Substitutions in a Minibinder Directed at Bacteroides Cas2

An arginine stood out from a strand of Bacteroides Cas2, a CRISPR-associated endonuclease, placing a positive charge among the hydrophobic residues of the site. A 70-residue minibinder was modelled against this surface.

Target sequence: MYILITYDVDTTSKEGVRRLRCVAKACMDYGQRVQNSVFECKVTEAQYCLLKERIKSLIDMSLDSIRFYVLSKNENNRVEVVGVETAYKINDALII

Starting binder: MLILEIEPIRQDARGWWEVEVTLKGEDSELEIEEYTRTRRAAEKAQRRNVRELEKLGRDAGYEVEIRRIQ

The predicted pose of the binder on its target:
Amino acid sequence: MYILITYDVDTTSKEGVRRLRCVAKACMDYGQRVQNSVFECKVTEAQYCLLKERIKSLIDMSLDSIRFYVLSKNENNRVEVVGVETAYKINDALII
Amino acid sequence: MLILEIEPIRQDARGWWEVEVTLKGEDSELEIEEYTRTRRAAEKAQRRNVRELEKLGRDAGYEVEIRRIQ
Repeated sequence: MYILITYDVDTTSKEGVRRLRCVAKACMDYGQRVQNSVFECKVTEAQYCLLKERIKSLIDMSLDSIRFYVLSKNENNRVEVVGVETAYKINDALII
Repeated sequence: MLILEIEPIRQDARGWWEVEVTLKGEDSELEIEEYTRTRRAAEKAQRRNVRELEKLGRDAGYEVEIRRIQ
């Protein structure tokens, strides 16, 4: 399964920069960094559950928020409205 | 036609307010799971995530039907 992760963190503090670095390291075990606080991962359902719990333990509940876009497909060879291209469109909309 | 499902806002075991919205097609699904600090932030995030997925489906040329899960 494919996930896109957007992490809302204030990097004007050293603590925020450190948290973002830790989250990035966790995500890059399964994928790559698309933007400073945006990550794309390919995982099994079990790996997703573990990654989600790890990220939730790294972020600051009082300051941060986290969003997961989870794409599930039945056909491996098709690009649909909710494929990788859709993830990039979502990311572009957030940059406005 | 795509189905946009909206789960009720709930609080998880860690105290995060969880927002869950899913855009369902014939052979694929796109779900947004978002965790916020407060219930008010979750309500705002839910509205934003619904609008985002609705726009995504319509921009791709589909009709979108919204369903609230209860």

The binder's fourth strand paired with the target strand carrying that arginine, R67, through backbone hydrogen bonds. A script chose the substitutions, and each variant was compared with the running best, initially the starting design. All structures and effects on binding were computed rather than measured.

The first variant combined S28A and L30Y in the pairing strand with E52M in the binder's helix, and was computed to be unfavorable. A28 still touched target K73, and Y30 added target V70 and T86 to the leucine's contacts with Y69 and I90. M52 gave up a salt bridge to target R67 and a hydrogen bond to Y69. The substitutions' separate effects were unresolved.

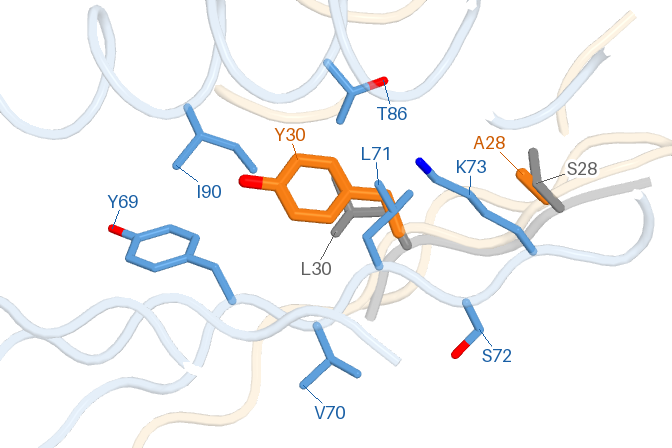
L30Y and S28A near target Y69, V70, K73 and I90, with old side chains gray, new ones orange and target residues blue. Throughout, dashed lines are the polar contacts of just the one model drawn; some don't hold up in repeat predictions, and the text doesn't count them.

Y35N, in the pairing strand, was computed to be unfavorable. The tyrosine had lain against target K52, K56, I66 and F68. Asparagine kept the backbone pairing with I66 and hydrogen-bonded to K56, but lost K52 and F68. A small polar group probably could not replace a ring covering both hydrophobic residues and the aliphatic stems of lysines.

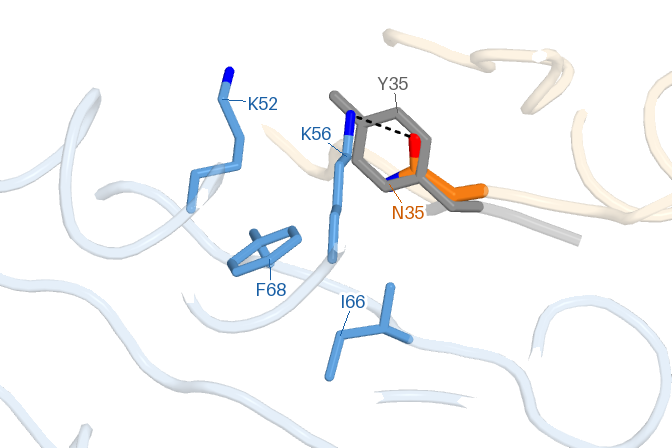
Y35N with target K52, K56, I66 and F68.

For D27T, in the loop before that strand, the computed effect was unfavorable. Threonine touched target N74 and N77 but lacked the aspartate's backbone hydrogen bond to N74. Its branched side chain may have shifted the loop out of pairing position.

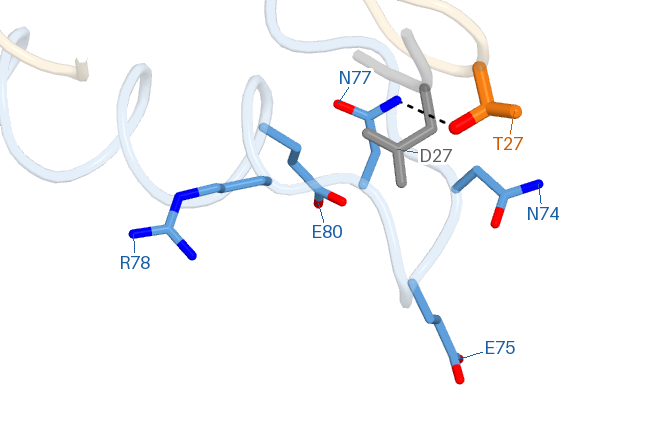
D27T beside target N74 and N77.

Together, W16I, S28L and E52F were computed to be strongly unfavorable. The tryptophan, on the binder's third strand, had covered target I59, D60 and M61, whereas isoleucine reached only M61. L28 stayed against target K73, while F52 lost the polar bonds to R67 and Y69. Binder R37 also lost its hydrogen bond to the target S62 backbone. These losses may have added up.

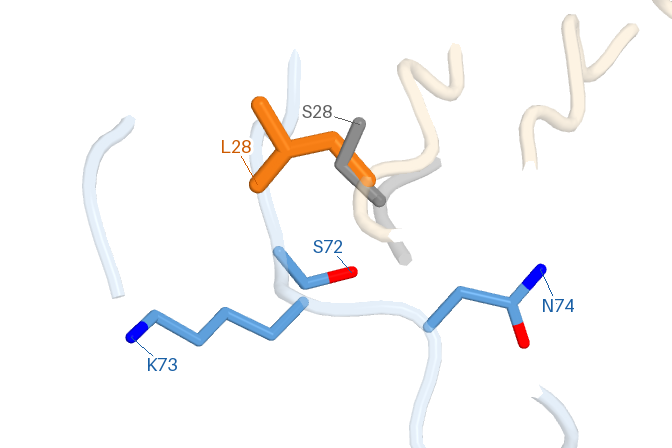
S28L near target S72, K73 and N74, with the old binder superimposed on the new pose.

L30F alone was computed to be unfavorable. The ring kept target Y69 and I90 and also reached V70, L71 and L94, but binder R37 and E52 lost their packing against target L63 and Y69, respectively. As perhaps with Y30, aromatic bulk here may have disturbed the fit elsewhere.

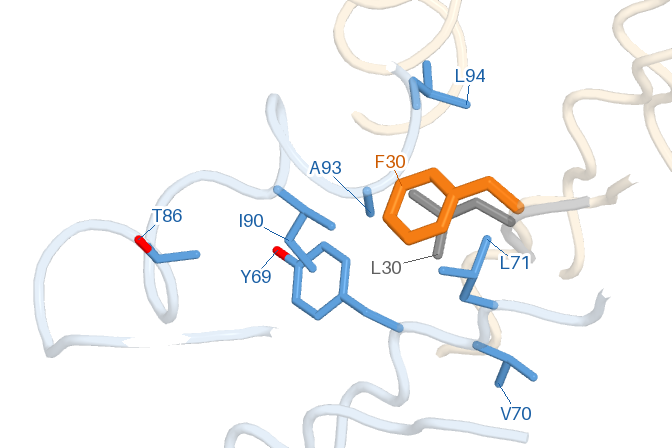
L30F among target Y69, V70, L71, I90 and L94.

The computed effect of E31N, in the pairing strand, was unfavorable. Both residues made the same backbone hydrogen bond to target V70, so the contacts did not explain the result.

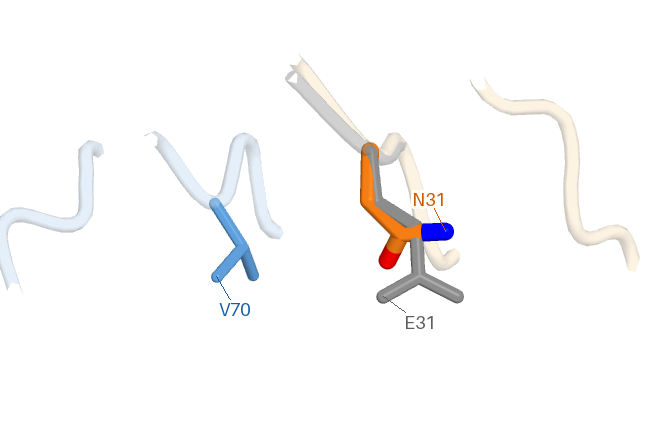
E31N opposite target V70.

A variant carrying W16L, D27W and E33Y was computed to be highly unfavorable, and no reliable complex emerged. Besides altering the contacts with the target's M61 loop and N74, it removed a strand glutamate that had hydrogen-bonded to target Y48 and formed a salt bridge with target K52. Any of these changes could have been responsible.

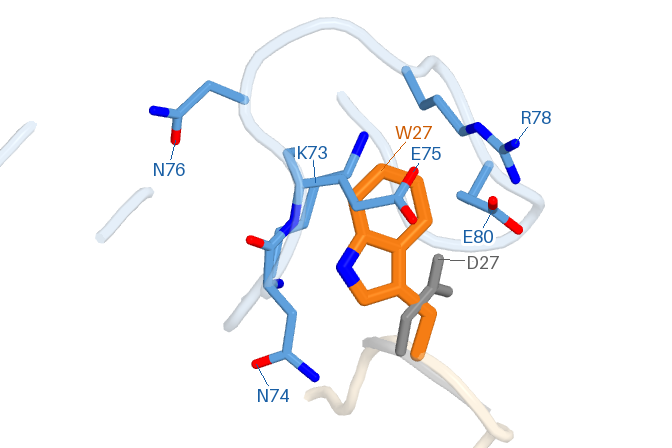
D27W near target K73, N74 and E75, with the variant superimposed on the earlier design's pose.

E26N was computed to be neutral. This loop position went from grazing target N74 to making a backbone hydrogen bond with it, apparently of little value at the edge of the interface. The starting design remained the running best.

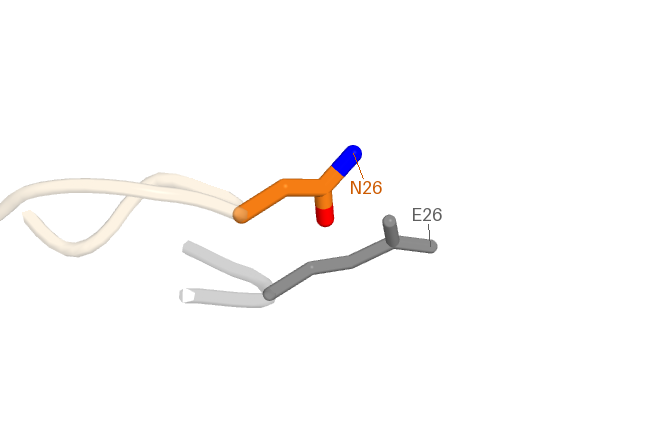
E26N, with no target residue close enough to be drawn.

The combination of E31K, Y35F and E52K was computed to be favorable and became the running best. K31 kept the backbone bond to target V70, and F35 kept all the tyrosine's contacts, suggesting that the hydroxyl was dispensable. Binder K52 reached target L94, but replaced the salt bridge to R67 with a nearby like charge and lost the hydrogen bond to Y69. Those polar bonds were therefore not essential in the model, although the contacts did not reveal which substitution supplied the gain.

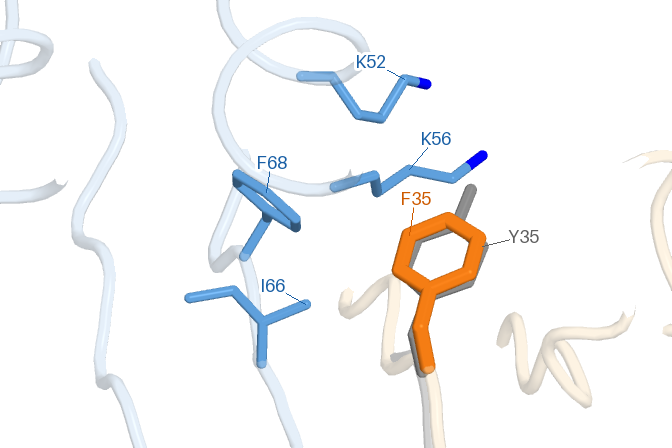
Y35F against target K52, K56, I66 and F68.

On this new background, W16Y, E33D and Y62I were computed to be strongly unfavorable, leaving the binder without a dependable placement. The tryptophan had covered target I59, D60, M61 and D64, while binder Y62, in a loop, had made no lasting contact. Aspartate is a methylene shorter than glutamate and may have fallen short of target Y48 and K52, though this was not tested alone.

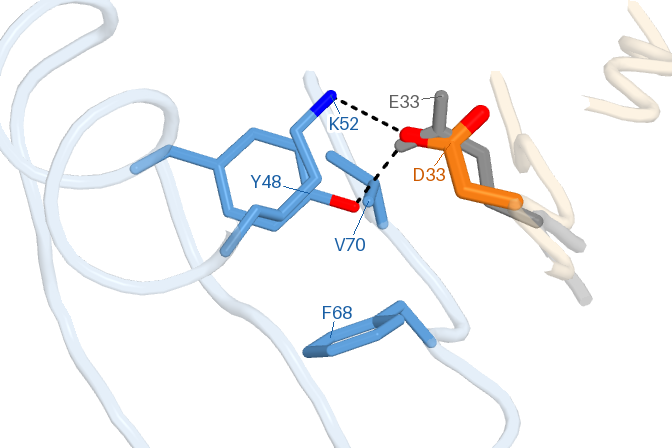
E33D with target Y48, K52, F68 and V70.

With L2F, D27L and E34K, the computed effect was strongly unfavorable, and the binding mode was uncertain. L2, on the binder's first strand, had no steady target contact, and D27 had paired with target N74. E34 had formed a salt bridge with target R67, so reversing its charge plausibly introduced repulsion, but the other substitutions could also have contributed.

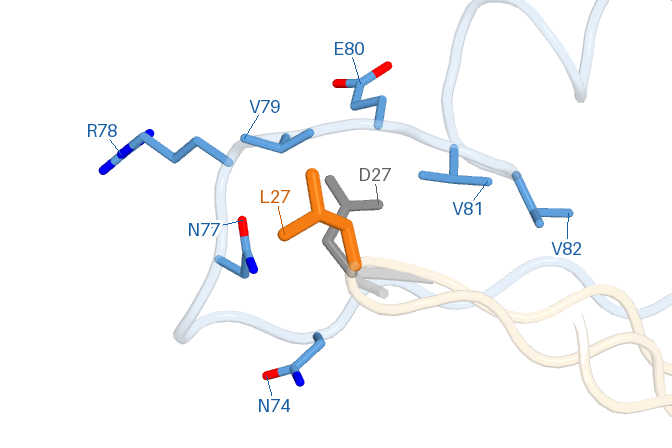
D27L near target N74, N77 and R78, with the variant overlaid on the earlier design's pose.

G15L, W16Y and Y62V were computed to be neutral as a set, and were not kept. Position 15 lost a glancing contact with target M61, and position 62 stayed clear of the target. Y16 retained M61 and exchanged the rest of the loop for packing and a hydrogen bond with target K56. Tyrosine was thus tolerated here, making it a less likely cause of the earlier result with E33D.

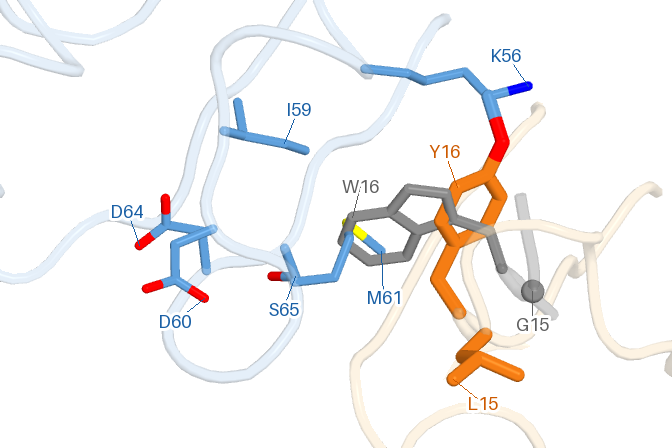
W16Y and G15L near target K56, I59, D60 and M61.

T38S, in the loop after the pairing strand, was computed to be favorable and was carried into the running best. Neither residue steadily touched the target, and neighboring binder R37 lost its packing on target M61. The contacts offered no explanation for the gain.

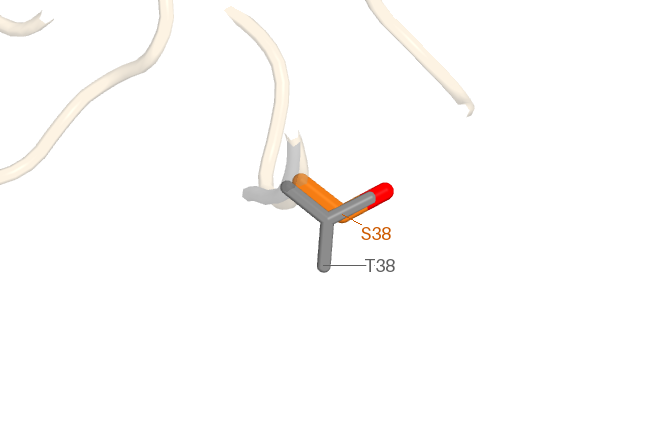
T38S, with no target residue within drawing range.

K31S, R48Y and K52G together were computed to make little difference and were dropped. S31 kept the backbone bond to target V70 but lost the lysine's packing on it. The helix substitutions removed positive charges near target R67, along with the contact to L94. Reduced repulsion may have offset reduced packing.

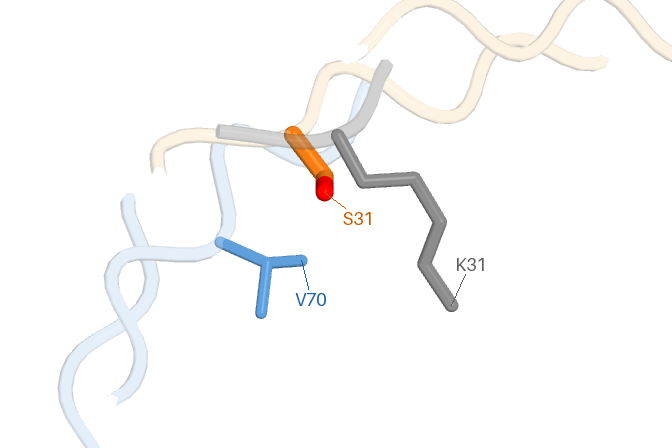
K31S opposite target V70.

The computed effect of S28G was negligible, leaving the running best unchanged. Serine had rested against target K73, whereas glycine only brushed S72, suggesting that this side chain contributed little.

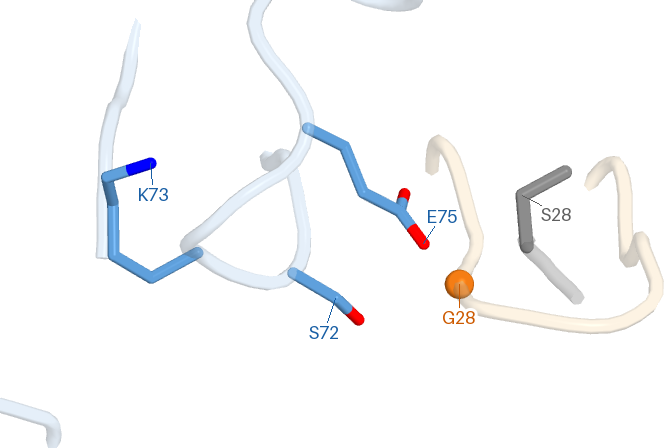
S28G beside target S72 and K73.

Combined with A41E and R68Y, S28G was computed to be neutral and was again not kept. Glycine lightly touched target S72, K73 and N74. Binder positions 41, in the helix, and 68, in the fifth strand, had no steady target contact before or after.

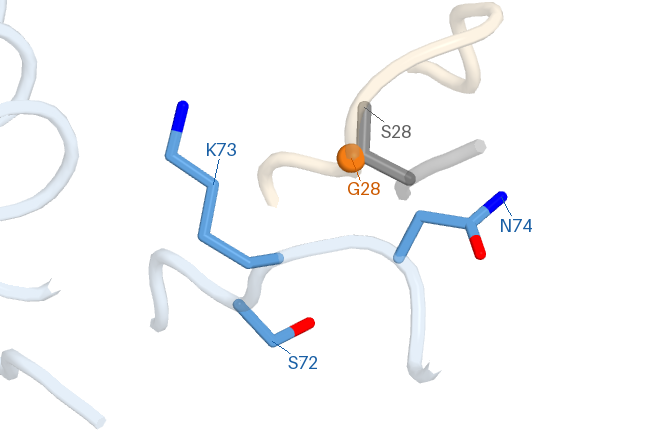
S28G beside target S72, K73 and N74.

E33D, E34I and R37L were computed to be highly unfavorable, with no trustworthy model of the complex. This variant shortened the acid facing target Y48 and K52, removed the one paired with R67, and replaced a loop arginine that only grazed target residues 61 to 64. Disturbing both salt bridges was a plausible, unproven cause.

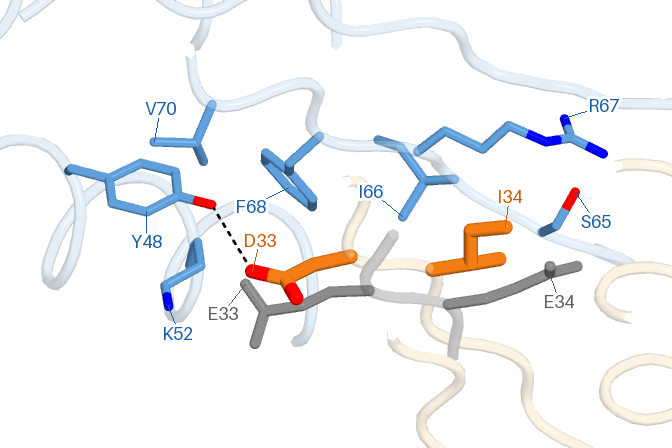
E33D and E34I with target Y48, K52, R67 and F68.

The best design overall carried E31K, Y35F, T38S and E52K. It was computed to be favorable relative to the start, with a confidently predicted interface.

Final binder: MLILEIEPIRQDARGWWEVEVTLKGEDSELKIEEFTRSRRAAEKAQRRNVRKLEKLGRDAGYEVEIRRIQ

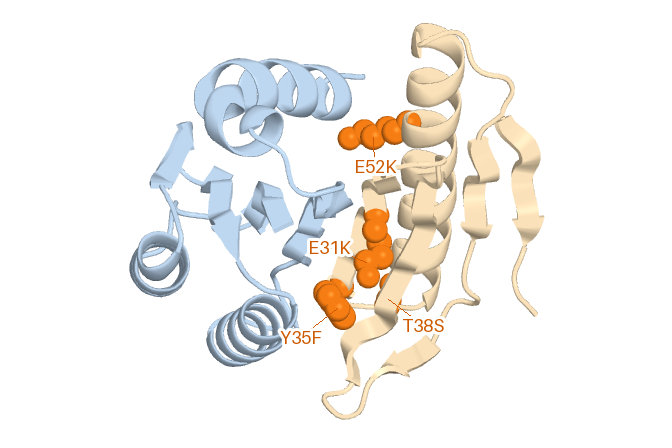
The final complex, with the target pale blue, the binder pale orange and side chains differing from the start shown as orange spheres.

The predictions favored a binder whose residues 27, 29, 31, 33 and 35 paired through the backbone with target N74, S72, V70, F68 and I66. Along that stretch, they favored aspartate at 27, leucine at 30 against target Y69 and L71, and an aromatic ring at 35 over target K52, K56, I66 and F68. Glutamates at 33 and 34 complemented target K52 and R67, and every variant altering either fared much worse, though always with other substitutions present.

Beside the strand, the predictions favored tryptophan at binder position 16 against target M61, with tyrosine tolerated in one combination. Binder D12 and R14 formed salt bridges with target K56 and E53 but were never varied. Serine at 38 was preferred to threonine for unclear reasons, and lysines at binder positions 31 and 52 were supported only as part of a group. The changes to avoid, on these predictions, were an aromatic ring at 30, threonine at 27, asparagine at 31 or 35 and, less certainly, a smaller aliphatic residue at 16 or any shortening or removal of the acids at 33 and 34.